# Substitutions in a minibinder against an Imm42 family immunity protein

Our target was an Imm42 family immunity protein from Helicobacter rodentium.

Target sequence: MVQYKENILIKKKKGWQQLIMMFGEPHKFAIFIKVVEEWNDKQCIANFYNGILFYSVNGKLFPNEIITMPLGHEIASLKLKLNNILIDTELFNMELKSLVEKLIYIRLIESEDTYNKYFFDITPNSSNECENDFKIFAVSNGYQVRLIGVNNYNYCDVINNNCNIDNIGIYEAFISKTELDDLILKLDLAKL

Starting minibinder: SSDEEGEGVNVMIQLVLVLVAVYIRTDDDIEEVIDFIEFILENADDFGIDDDDKKILEQIKEALKNGDDDENDELKELLKKLLKKLKR

A model of the two together, with the target as the first chain:
Amino acid sequence: MVQYKENILIKKKKGWQQLIMMFGEPHKFAIFIKVVEEWNDKQCIANFYNGILFYSVNGKLFPNEIITMPLGHEIASLKLKLNNILIDTELFNMELKSLVEKLIYIRLIESEDTYNKYFFDITPNSSNECENDFKIFAVSNGYQVRLIGVNNYNYCDVINNNCNIDNIGIYEAFISKTELDDLILKLDLAKL
Amino acid sequence: SSDEEGEGVNVMIQLVLVLVAVYIRTDDDIEEVIDFIEFILENADDFGIDDDDKKILEQIKEALKNGDDDENDELKELLKKLLKKLKR
């Protein structure tokens, strides 16, 4: 009885050390990842595991709800996007509201071929499962990365100039290229 | 009220609420969440946890420690109220 309970406690103690992984600075820009083993199917194959992934931008979590994500695919996609963030000094220097409206417009109207495998939309692929839509944008000037979280995205209609910022939440943070590279390195070393 | 203007819930508290909701849905042992709350409280300055935040975290921790299956309704109502604030 006692030995069995001690073995359970040892397992849980080591498990909680990886309870949730945090990459970056939670009040600035961070990524949180938790594998939820109860959500895996009986044939758990490497790289096909489920859990949650959250961004924090300026201390606001995205998404603002719990959805199941295929973490192997989401993390691979995330690493690709973070390593290839769009460098565009003009966009980087725009006023926040105008930048958000322009990025939403570009995403809706212009061809993806325009950017030649660079990314400004780093939103998790699973975001379409959310009740409340959101977007995470990123633009760089080569030295810093400007990160933007947009909440309540489904209330924005930039095509008809009906993007009411009062009805959506916009959050931004700036990190250095060095901070981003360190975040990516730590994400790689976690071997998710 | 002035508490809705310019002030959000600390991101670490937001994260605790997510973790509690996950553990309730999985019917798992929530002691790991309690240990995480204690870790946040021990490093409060590093996480920007003020006295009001500490009070919230202590309330969540005590609710988790004292809940049983019949009393989990009180914890669920507290979580629902706090999660509703996060969605704003």

All structures and binding effects here came from computational prediction, not from experiments.

## Round 1

V22I with E32Q: predicted binding, level with the starting design, which remained our working design. On the binder's first helix, the larger I22 kept target V36 and also reached K34 and I52. On the second helix, Q32 traded target W16 for L19. Binder R25 lost target I66, so gains and losses may have cancelled.

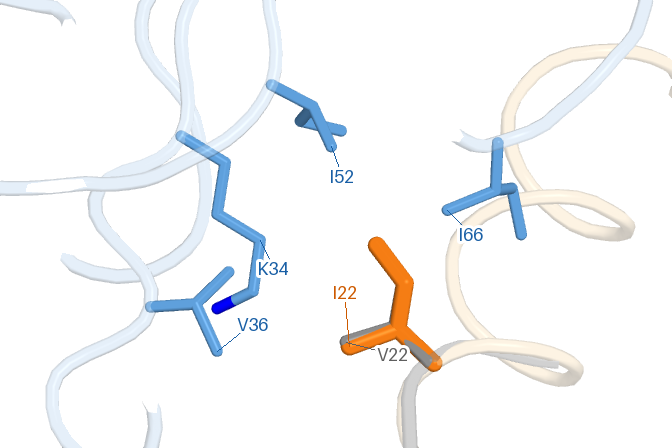
V22I near target K34, V36, I52 and I66, with the old side chain gray, the new one orange and target residues blue. Here and below, any dashes link polar atoms that lie close in one sampled model; the text goes by what most predictions agree on, which may be fewer bonds.

## Round 2

A21Q, V22I, D29E and F47Y together looked, honestly, like an improvement in the prediction, and all were carried forward. Q21 settled against target I66, which alanine had only grazed, and I22 moved there from V36. In the loop, the longer E29 reached target L19 and formed a salt bridge with K34, despite nearing the acidic E38. Y47 lay against target P26. We could not credit any single substitution.

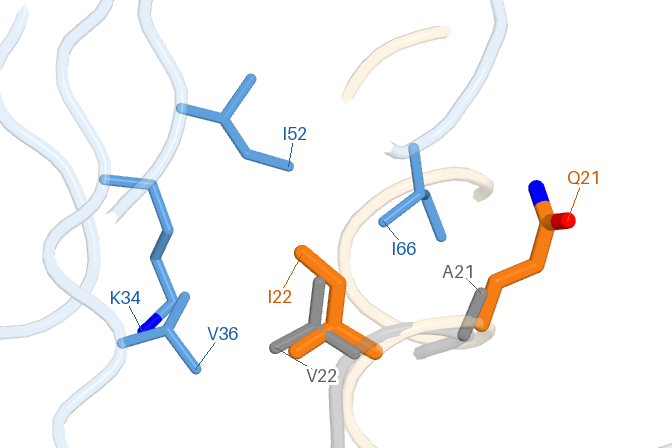
V22I and A21Q beside target K34, V36, I52 and I66.

## Round 3

Following E32A, F39D, I56V and D73E, the target was predicted to be bound far more weakly, so we kept the working design. Binder positions 56 and 73 had no stable target contact either way. A32 lost target G15, while D39 lost K13 and put a charge against W16. Removing an aromatic partner from that tryptophan was a plausible cost.

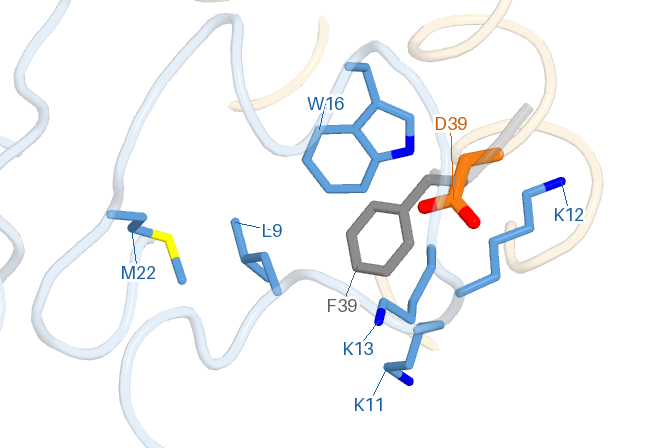
F39D with target K13, W16 and nearby residues.

## Round 4

The L19M and V33T variant's predicted affinity sank below the working design's. Binder L19 had nestled against target L19, I20 and K34; methionine only brushed L19 and K34. The more polar T33 let go of target L19. Both changes seemed to loosen a hydrophobic patch, and neither was kept.

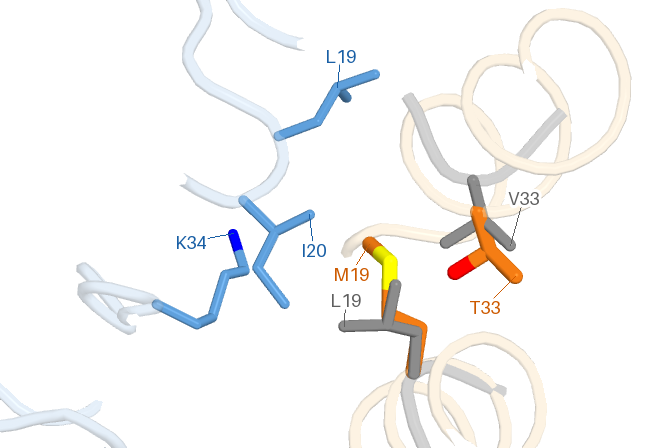
L19M and V33T facing target L19, I20 and K34.

## Round 5

The computed affinity conferred by Q21M and Y47R trailed the working design's by a wide margin. M21 still met target I66, but R47 gave up the tyrosine's contact with target P26 and merely skimmed M22. Aromatic rings sit well against proline, which made position 47 the likelier culprit.

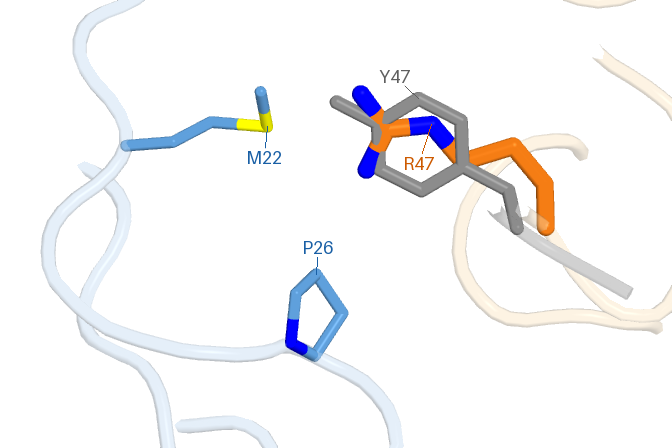
Y47R near target M22 and P26.

## Round 6

R25M with E32S: predicted binding, weaker than the working design. M25 touched target I66, as arginine had. The short S32 held target L19 but lost G15, just as alanine did. Reach may have mattered there, although the partner substitution clouded that reading.

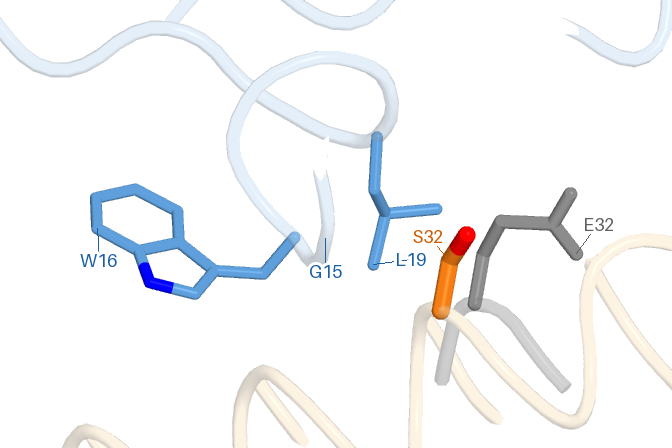
E32S beside target G15, W16 and L19.

## Round 7

Frankly, Q14Y with Y47I looked like a big step backward, with no reliable binding arrangement predicted. Binder Q14 had hydrogen-bonded to the backbone of target G59 and L61, and Y47 had covered target P26. Tyrosine presumably could not mimic that amide, and isoleucine offered no ring, but we had no trustworthy new contacts to inspect.

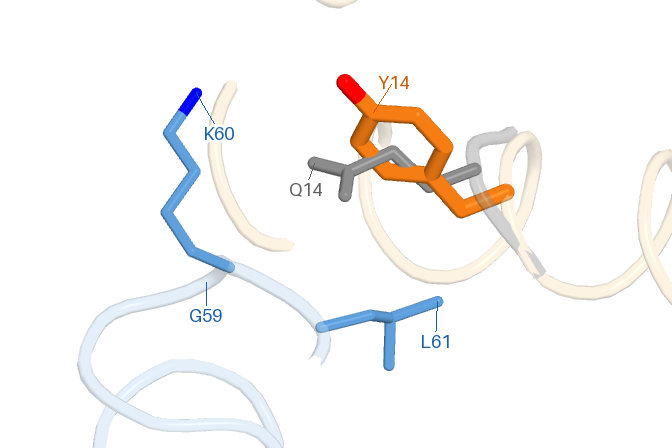
Q14Y with target G59, K60 and L61.

## Round 8

After V11L and R25F, modelled binding fell far below the working design's. F25 retained target I66. L11, on the first helix, kept target P26 but exchanged G59 for L61. The binder shifted, and its M12 and L15 lost target P26 and I20, respectively. Either larger hydrophobic shape might have displaced the helix.

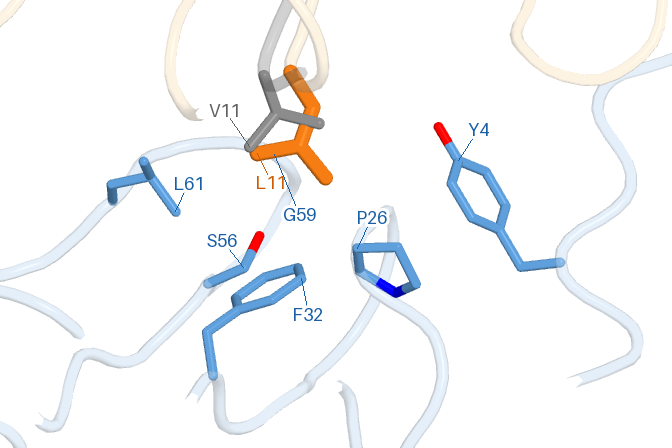
V11L among target P26, F32, G59 and L61.

## Round 9

With E32D, D35N, F36Y and F39Y, all on the second helix, expected affinity slipped below the working design's. D32 lost target G15 and scarcely reached L19, while N35 left W16. Both tyrosines stayed on target W16, but Y36 exchanged I20 and M22 for L19, and Y39 lost K13. Added hydroxyls may have suited this largely nonpolar surface poorly.

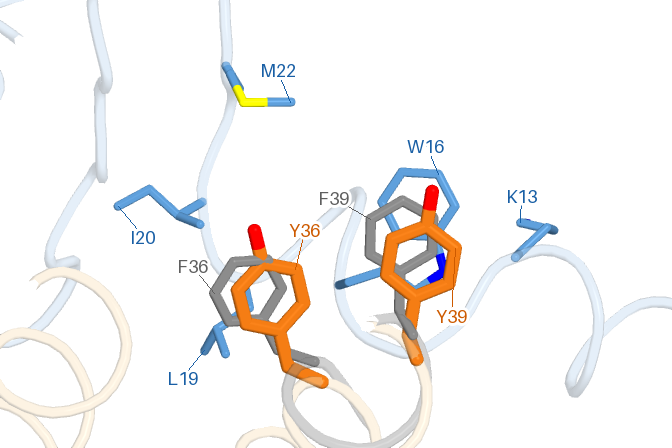
F36Y and F39Y near target K13, W16, L19, I20 and M22.

## Round 10

The affinity predicted for V11A, E29Y, E32R and F39E lagged far behind the working design's. A11 left target P26 and formed a backbone hydrogen bond with G59, while binder Q14 lost its own bond there. Y29 abandoned the target, including the K34 salt bridge, and R32 lost G15. E39 gained a salt bridge with target K14, evidently too little compensation.

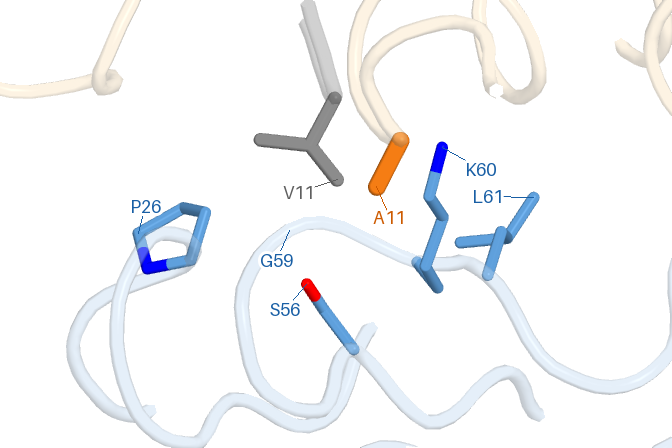
V11A beside target P26, G59, K60 and L61.

## Round 11

R25Q with D28K: predicted binding, stronger, making this our new working design. In the binder's loop, D28 had sat near target E38, negative against negative. K28 rested against that glutamate instead, and binder E29 no longer crowded it. Q25 left target I66 and lightly touched W39, while binder I22 moved from I66 to K34 and V36. Relieved repulsion was an attractive explanation, though neither substitution was tried alone.

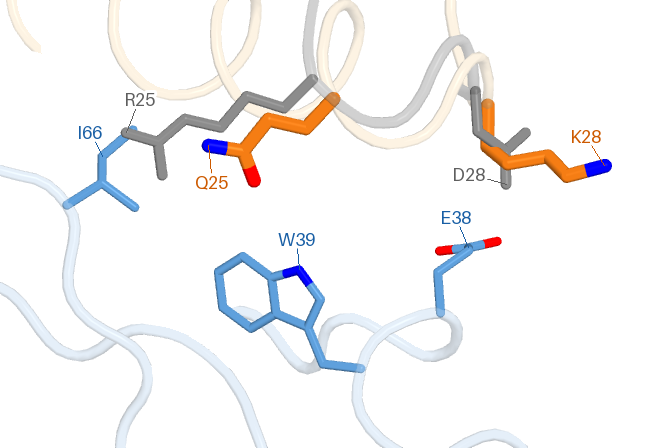
R25Q and D28K near target E38, W39 and I66.

## Round 12

E7L, L19F, K28L and K87A, candidly, looked like a major setback in the model. L7 traded a hydrogen bond to target Y171 for contact with K60. L28 hardly reached target E38, and A87 lost a backbone hydrogen bond to N64. F19 kept leucine's partners, yet binder E29 lost target L19 and its K34 salt bridge. The cost may have been shared across these sites.

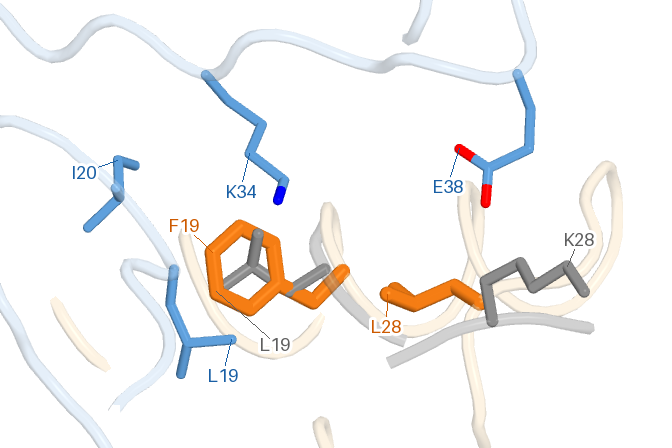
L19F and K28L with target L19, I20, K34 and E38.

## Round 13

Following V11A and D35E, predicted binding was about as good as before, and the working design stayed. A11 surrendered target P26 and H27 but again bonded to the G59 backbone, as binder Q14 lost that bond. E35 gained a hydrogen bond to target W16's backbone. Alanine thus seemed tolerable, suggesting it was not the main problem in round 10.

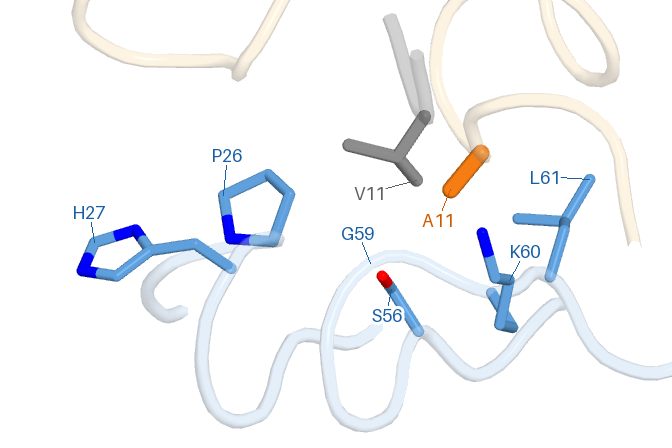
V11A among target P26, H27, G59, K60 and L61.

## Round 14

The L19F and D35E variant's computed affinity dropped below the working design's. E35 now only skimmed target I10, K11 and K12. F19 preserved leucine's contacts, but binder E29 again lost target L19 and K34, with binder E32 taking over the salt bridge. Since D35E had just appeared in a neutral pair, suspicion fell on the bulky ring disturbing its neighbors.

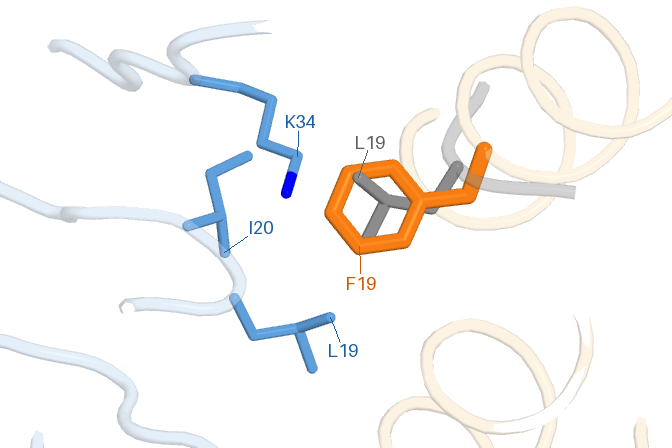
L19F against target L19, I20 and K34.

## Round 15

The modelled affinity conferred by M12F, K28R, D35S and F39L roughly equalled the working design's, so none was adopted. F12 added target M22 and H27 to its P26 contact. R28 formed salt bridges with target E37 and E38 but approached the positive K34. S35 met target I10, and L39 left W16. The binder shifted, perhaps balancing new contacts against lost ones.

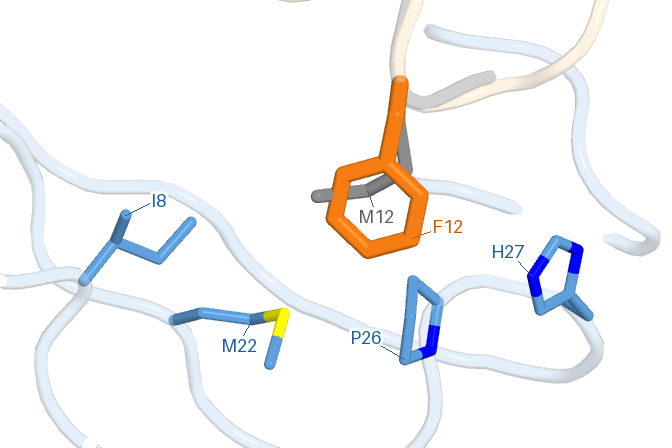
M12F near target I8, M22, P26 and H27.

## What this target wants

The best design overall came from round 11, carrying A21Q, V22I, R25Q, D28K, D29E and F47Y, and was predicted to bind better than the start.

Final minibinder: SSDEEGEGVNVMIQLVLVLVQIYIQTDKEIEEVIDFIEFILENADDYGIDDDDKKILEQIKEALKNGDDDENDELKELLKKLLKKLKR

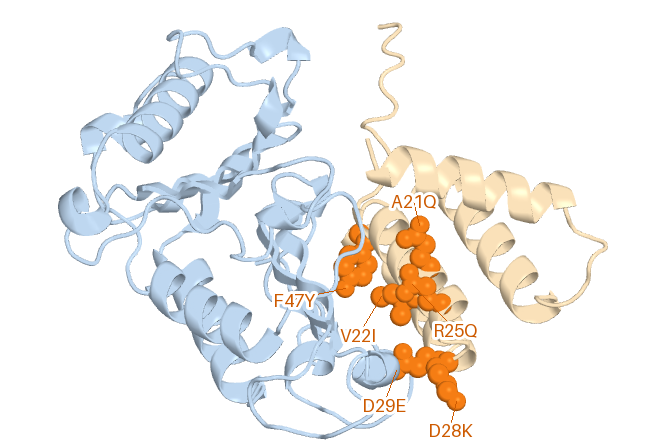
The final complex, with the target pale blue, the binder pale orange and side chains changed from the start as orange spheres.

Because substitutions came in groups, these preferences remained inferences. The predictions favored a largely hydrophobic first helix: a small residue at 11 by target G59, leucine at 19 against target L19, I20 and K34, and valine or isoleucine at 22 by target V36. Binder L15 and V18, never varied, covered target F32 and F54. Glutamine suited position 14, bonding to the target backbone, and 21, beside target I66.

In the loop, they favored a positive residue at 28 near target E38 and glutamate at 29 facing target K34. On the second helix, they favored a long glutamate or glutamine at 32, valine at 33, phenylalanine at 36 by target W16, a hydrophobic residue at 39, and an aromatic ring at 47 near target P26.

They argued against extra bulk at binder positions 11 and 14, replacing leucine at 19, shortening 32, placing an acid at 28 or 39, and removing the ring at 47.